Designing a nanobody against a bacterial RelE/ParE family toxin

How does a binder hold a surface that is both greasy and acidic? That was the problem posed by this site on a type II toxin-antitoxin system toxin of the RelE/ParE family. Its helices mixed hydrophobic side chains with carboxylates, which are costly to bury without a partner, and a short strand lay alongside. All structures and effects on binding described here were computed, and none was tested by experiment.

The target sequence: MTIRFIDEALEEFLDAISYYEEAGSGLGERFQNEVDRCVSSIAARPEIYRIRSGTHRRINLRMFPYYIPYVIKNEILWVLAVAHSSRRPSYWISRRKPVD

The starting nanobody: EVQLVESGGGLVQPGGSLRLSCTASGMTSRLNIMGWYRQAPGNQRELAATITSRGRTNYADSVKGRFTISRDKNTVYLQMNSLKPEDTAVYYCHLKLYLISGKSESYWGQGTQVTVSS

Structure prediction before any mutation:
Amino acid sequence: MTIRFIDEALEEFLDAISYYEEAGSGLGERFQNEVDRCVSSIAARPEIYRIRSGTHRRINLRMFPYYIPYVIKNEILWVLAVAHSSRRPSYWISRRKPVD
Amino acid sequence: EVQLVESGGGLVQPGGSLRLSCTASGMTSRLNIMGWYRQAPGNQRELAATITSRGRTNYADSVKGRFTISRDKNTVYLQMNSLKPEDTAVYYCHLKLYLISGKSESYWGQGTQVTVSS
Repeated sequence: MTIRFIDEALEEFLDAISYYEEAGSGLGERFQNEVDRCVSSIAARPEIYRIRSGTHRRINLRMFPYYIPYVIKNEILWVLAVAHSSRRPSYWISRRKPVD
Repeated sequence: EVQLVESGGGLVQPGGSLRLSCTASGMTSRLNIMGWYRQAPGNQRELAATITSRGRTNYADSVKGRFTISRDKNTVYLQMNSLKPEDTAVYYCHLKLYLISGKSESYWGQGTQVTVSS
């Protein structure tokens, strides 16, 4: 399954990587690797995650206070945000419209 | 193809200043991190400073307060003030491009020698 980040999500991803690298050498790379692992695992099992097609889902990172809301449409996993856990869904919920 | 062109190295006395520049061309994505890594003889390559395409900066503790990274579009600058002999190293420009897939690609410059010696 193809993985795509919408522009806002990719910007948030870059900002978080930079934030963690400033907080500690190598933490930005660890953050990037954990996000990659999470989205790749969803993309590898599309039949399981497609059961609720058109419904957005989220996955929490294990080692970082972030979650990743996504939707699956037309064989594409769309990452809608790279969101700090303190941020409520209302700020990214409308991002689903461009991919619908 | 992506290319990085570095300039600005040289020999300077302790307490002096140098300004490095690096221009990236051929980039396929606007979202990136550019910066400088340095390597002294016998040491591993280490971060000196980075700046994202959105303007966020990051500095190694050893250079904080003395080095300033800035950028103008695809060109990054490293202003190095109050230079110490410990800053002597080859400085490598680094570019990390972020693709729409969330994957990244890394590119390195050829390196520019900075020597701080009395």

Numbering runs sequentially along each chain, without an antibody numbering scheme. At the start, the binder's CDR1 and CDR2 loops lay around the target's E11, L14 and D15, while CDR3 reached from the target's F5 to Q32 and D36. Every substitution was made in the binder, on the best design so far, called the reference. Only improvements were carried forward.

1. The opening step evaluated S104N in CDR3, and the result was predicted to be a far looser binder than the reference. The serine had made a hydrogen bond to the target's Q32. Asparagine can form such bonds too, but the variant could not be placed reliably on the target, so there were no new contacts to interpret.

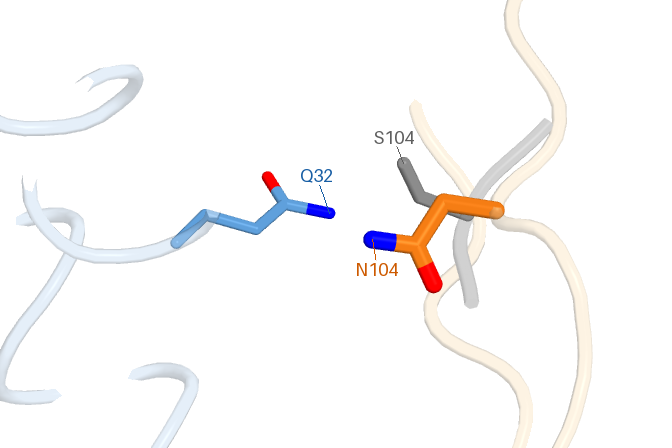
S104N near the target's Q32, with the variant overlaid on the earlier pose, the old side chain gray, the new one orange and target residues blue. Dashes in these pictures mark polar contacts in a single prediction; some don't hold up in repeat predictions, and the text doesn't count them.

2. For this binder, I100L in CDR3 was predicted to hinder binding. Both residues made a backbone-to-backbone hydrogen bond with F5 in the target's strand, and leucine also rested against the target's R4. The contacts did not explain the decline, although isoleucine's branching may better suit a strand-like backbone.

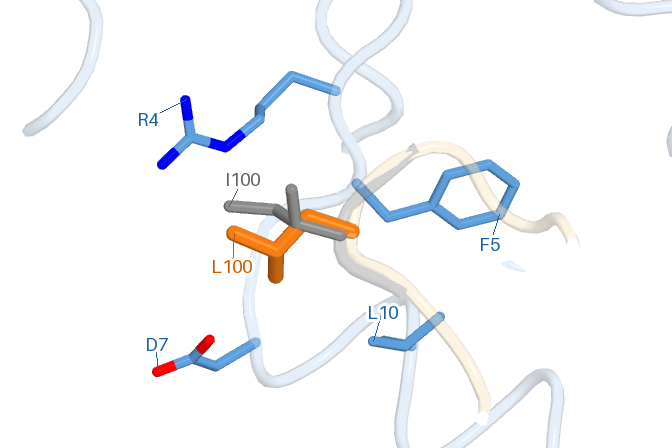
I100L with the target's R4, F5, D7 and L10.

3. Carrying S104H, the binder was expected to bind far worse than the reference. Histidine kept the hydrogen bond to the target's Q32 and pressed against it, but the binder's K96 lost its own bond to that glutamine. With both asparagine and histidine faring badly, the position seemed to have little room for more than serine.

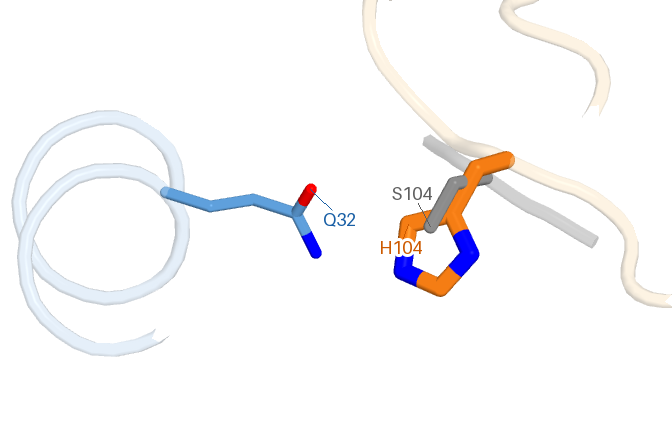
S104H beside the target's Q32.

4. Next came Y98S in CDR3, which gave a looser binder in the prediction. Tyrosine had covered the target's L14 and I17, whereas serine reached only L14, and the binder's L31 also came away from L14. A new hydrogen bond from the binder's T52 to the target's D15 did not compensate. The hydrophobic patch probably needed a large side chain over it.

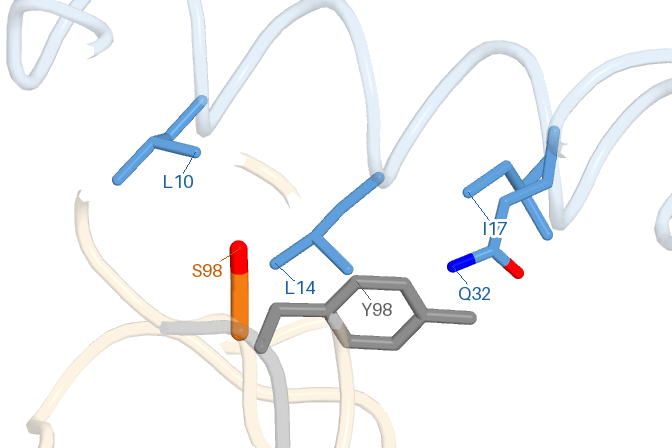
Y98S with the target's L10, L14, I17 and Q32.

5. Together, L31V/Y98F/L99N hindered predicted binding severely. The binder shifted: in CDR1, position 31 left the target's L10 and E11 for S18, while keeping L14. In CDR3, F98 kept the target's I17 but traded L14 for E21 and E29, and N99 made a backbone hydrogen bond with Q32, where leucine had only grazed L10. The binder's R54 lost its salt bridge to D15. A hydrophobic ring among carboxylates looked a poor exchange, but no single substitution could be blamed.

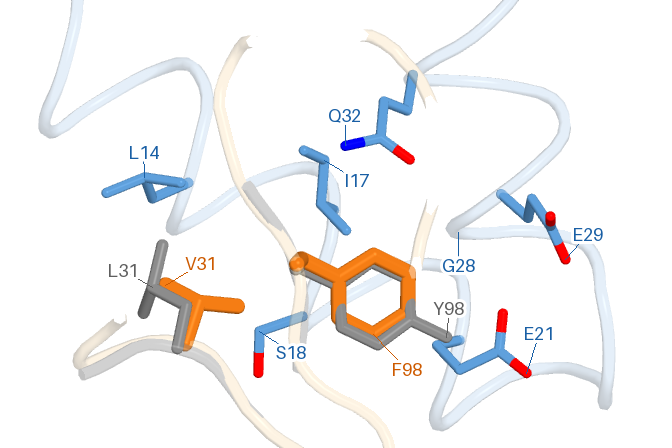
Y98F and L31V with the target's L14, I17, S18, E21, E29 and Q32, the old binder overlaid on the new pose.

6. With R30K/S53N/Y98F, the binder was modelled to bind worse. In CDR1, arginine had formed a salt bridge with the target's E11, but lysine found no lasting partner. In CDR2, N53 stayed marginal to L14, and the binder's R56 lost its bridge to E22. F98 added the target's L10 to L14 and I17, so the lost charge pairs may have outweighed the wider hydrophobic contact.

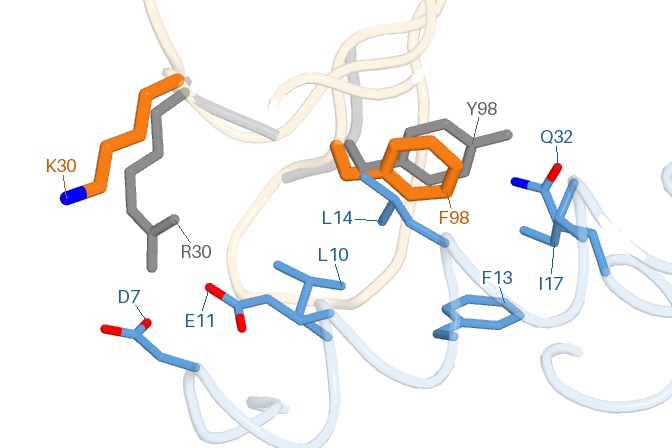
Y98F and R30K with the target's D7, E11, L10, L14 and I17.

7. The combination under test was S53Y/R54N/G102A, and it was predicted to bind more loosely. Y53 now lay against the target's E11 and L14, and A102 in CDR3 settled against F5 and F13, which glycine had only brushed. However, N54 gave up arginine's salt bridges to E11 and D15, and the binder's L31 and I33 left L14. The added packing apparently could not repay those losses.

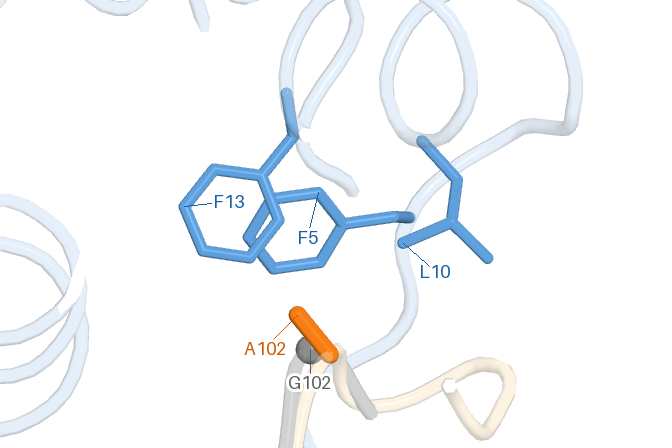
G102A with the target's F5, L10 and F13.

8. In CDR3, S101V hindered binding, according to the model. Serine had sat at the fringe of the target's I3 and F5. Valine lodged against F5, F13 and V35 and made a backbone hydrogen bond with Q32, but the whole binder moved, and its R30 and L31 lost the target's E11. A local gain seemed to have been paid for in another loop.

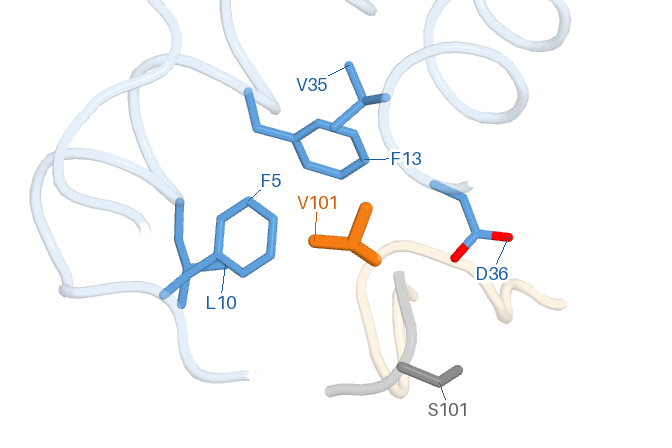
S101V with the target's F5, L10, F13, V35 and D36, the old binder overlaid on the new pose.

9. Carrying L31N/Y98F/I100D, the binder was predicted to bind better, and it became the reference. D100 kept the backbone bond to the target's F5 and added a salt bridge with R4, a positive charge on this acidic site. F98, lacking tyrosine's hydroxyl, touched F13 and Q32 as well as L14 and I17. N31 retained only L10, and the binder's framework residue K64 took over the bridge to E22 from R56. Charge pairing and a better seated ring were both plausible causes, but neither was isolated.

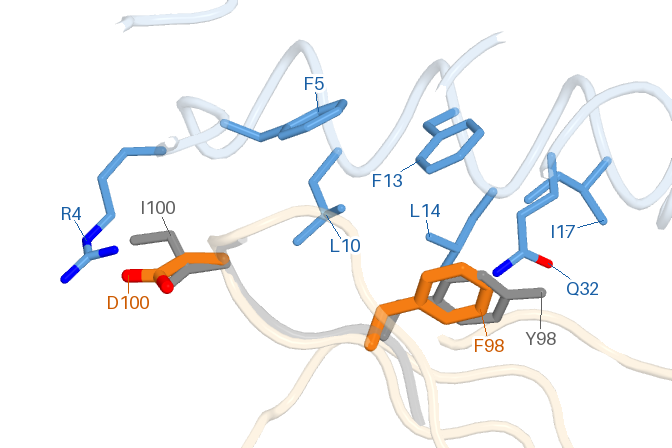
Y98F and I100D with the target's R4, F5, F13, L14, I17 and Q32.

10. The substitution evaluated here was L99P in CDR3, and the expected result was a far looser binder. Leucine had hardly met the target's L10, yet with proline no dependable complex emerged. Proline restricts the backbone and removes an amide hydrogen, so it may have distorted the loop between the binder's F98 and D100.

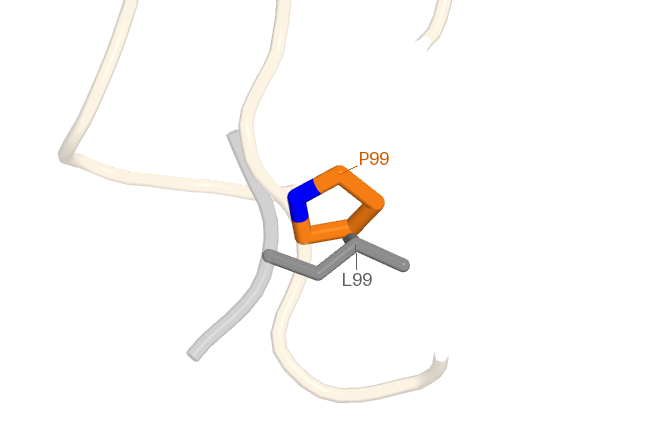
L99P, with the variant overlaid on the earlier pose and no target residue near enough to draw.

11. For this binder, N31L/R54N/D100I was computed to hinder binding. L31 regained the target's E11, but N54 lost the salt bridge to it. I100 kept the backbone bond to F5 but could not pair charges with R4, and the binder's F98 slipped off Q32. The result fitted a role for charge pairing, without showing which loss mattered most.

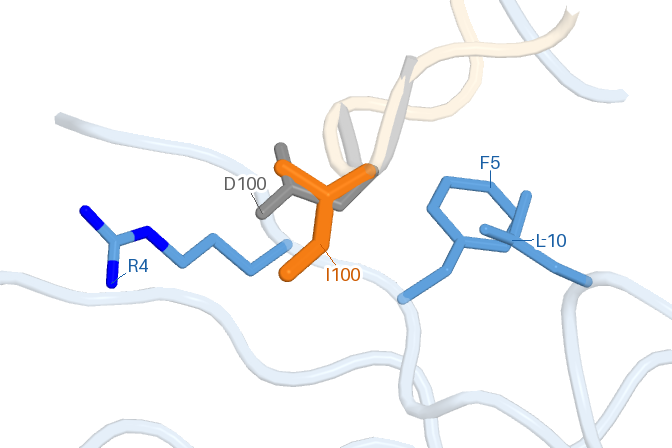
D100I with the target's R4, F5 and L10.

12. Bearing S101L, the binder was predicted to bind far worse. Where serine had skimmed the target's I3 and F5, leucine left the binder without a credible placement. Taken with the valine result, this suggested that hydrophobic bulk here disturbed the fit of CDR3.

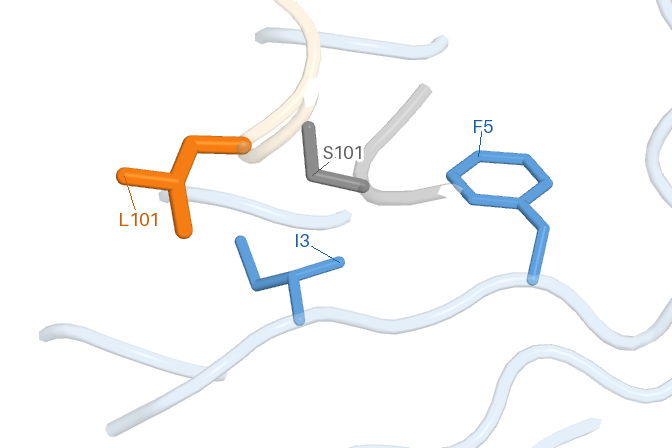
S101L with the target's I3 and F5.

13. This step tested S53T in CDR2, which gave a tighter binder in the model and became the reference. Threonine, like serine, stayed at the margin of the target's L14, but the binder's neighbouring T52 gained a hydrogen bond to D15. The extra methyl group may have steadied the loop, making the benefit indirect.

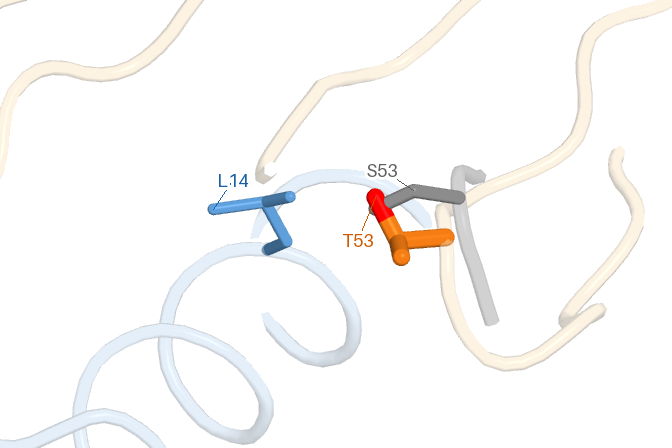
S53T near the target's L14.

14. In CDR1, N32A was predicted to help binding, and it joined the reference. Both residues made only glancing contact with the target's L14, and nothing else changed, so the contacts offered no explanation. Removing a polar amide near a hydrophobic patch might have eased the cost of shedding water.

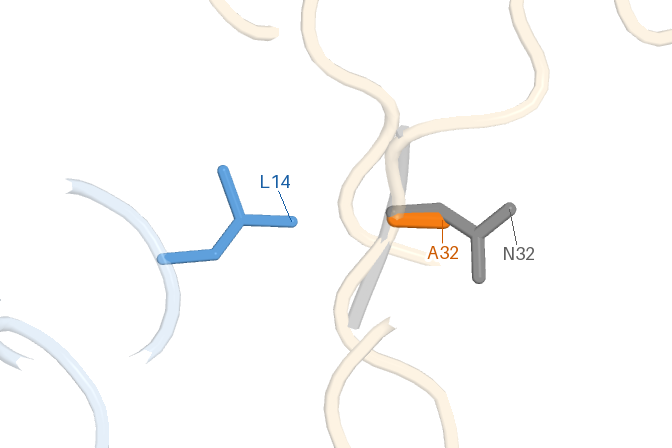
N32A near the target's L14.

15. Carrying S101D, the binder was expected to bind about as well as the reference, which stayed unchanged. Aspartate rested against the target's I3, which serine had only skirted, but formed no salt bridge with R4. The position seemed to tolerate a short polar side chain more readily than valine or leucine.

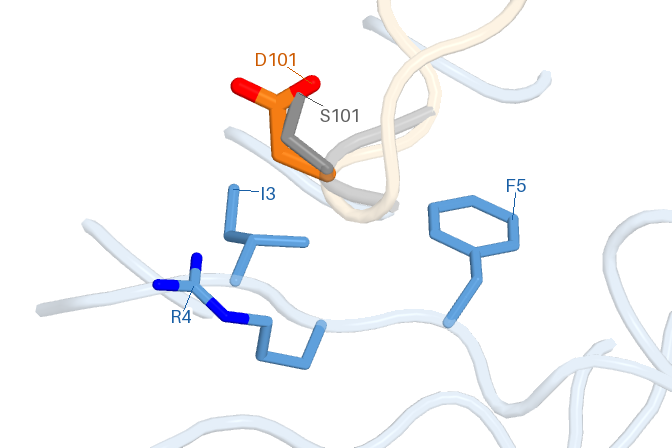
S101D with the target's I3, R4 and F5.

16. Then T52A in CDR2 was evaluated, and the predicted binder was looser than the reference. Threonine had both leaned on the target's L14 and hydrogen-bonded to D15, whereas alanine merely approached S18. The binder's R54 switched its salt bridge from D15 to E11, R56 took up D15, and K64 lost E22. Threonine's mixed character probably suited this boundary between hydrophobic and acidic surface.

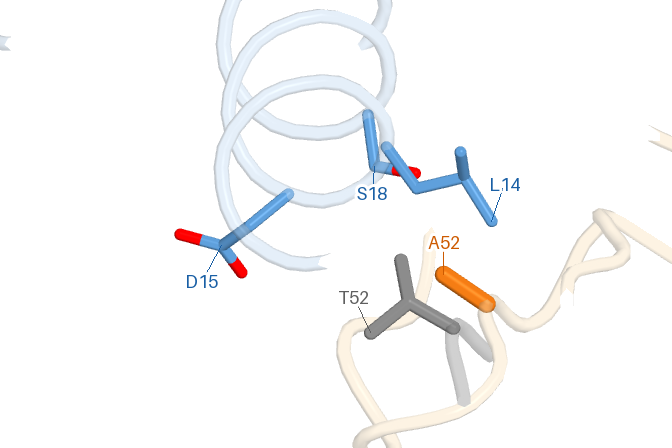
T52A with the target's L14, D15 and S18.

17. Taken together, T53Y/R54K/K96L greatly hindered predicted binding. K54 bridged the target's E11 and D15, but Y53 found no stable contact, and L96 in CDR3 exchanged lysine's hydrogen bond to Q32 for contact with the charged E29. The binder's T52 lost both L14 and D15, and its R30 lost D7. New hydrogen bonds from the binder's G102 and K103 did not rescue it, and the damage could not be assigned to one substitution.

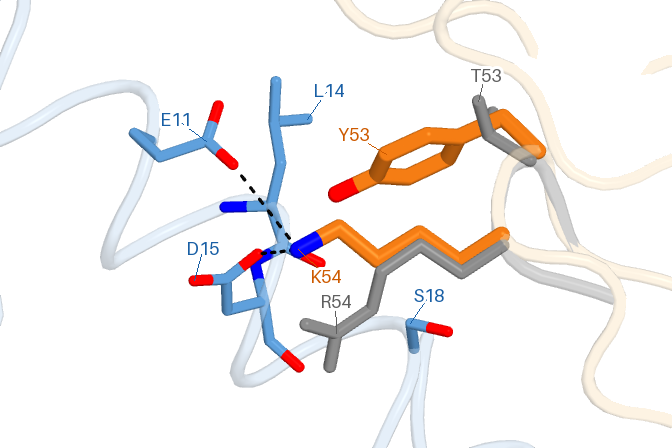
R54K and T53Y with the target's E11, L14, D15 and S18, the old binder overlaid on the new pose.

The best design overall was the reference from step 14, carrying L31N/N32A/S53T/Y98F/I100D. It was predicted to bind far better than the starting nanobody, with a confidently modelled interface.

Its sequence: EVQLVESGGGLVQPGGSLRLSCTASGMTSRNAIMGWYRQAPGNQRELAATITTRGRTNYADSVKGRFTISRDKNTVYLQMNSLKPEDTAVYYCHLKLFLDSGKSESYWGQGTQVTVSS

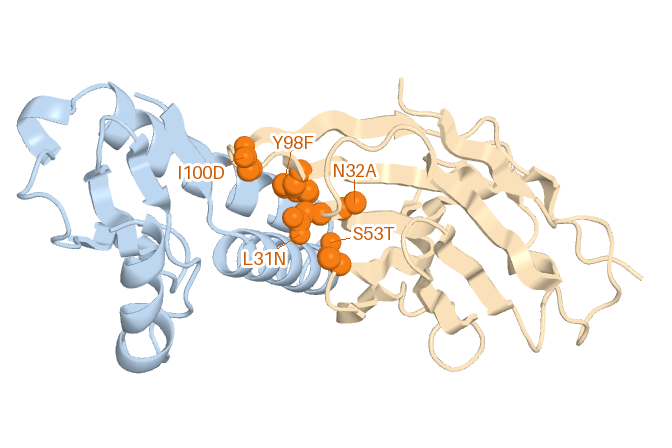
The final complex, with the target pale blue, the binder pale orange and the side chains that differ from the start as orange spheres.

What, then, did this target want? The predictions favored hydrophobic cover at the centre, with the binder's aromatic F98 over the target's F13, L14 and I17, supported by the binder's I33. Around it they favored positive partners for the target's carboxylates: the binder's R30 for D7 and E11, R54 for D15, K64 for E22 and K103 for D36. The binder's T52 served both L14 and D15, with threonine beside it at 53 and alanine at 32, while its K96 and small S104 hydrogen-bonded to the target's Q32. Binder position 100 held the target's F5 through the backbone. Aspartate there was part of an improved combination, although its bridge to R4 did not persist in the final model.

The predictions argued against enlarging the binder's S104, putting hydrophobic bulk at 101 or proline at 99, and trimming 52 or 98. Combinations that replaced its R30 or R54 also fared worse. Above all, they disfavored gaining a local contact at the expense of the contacts that held the other loops in place.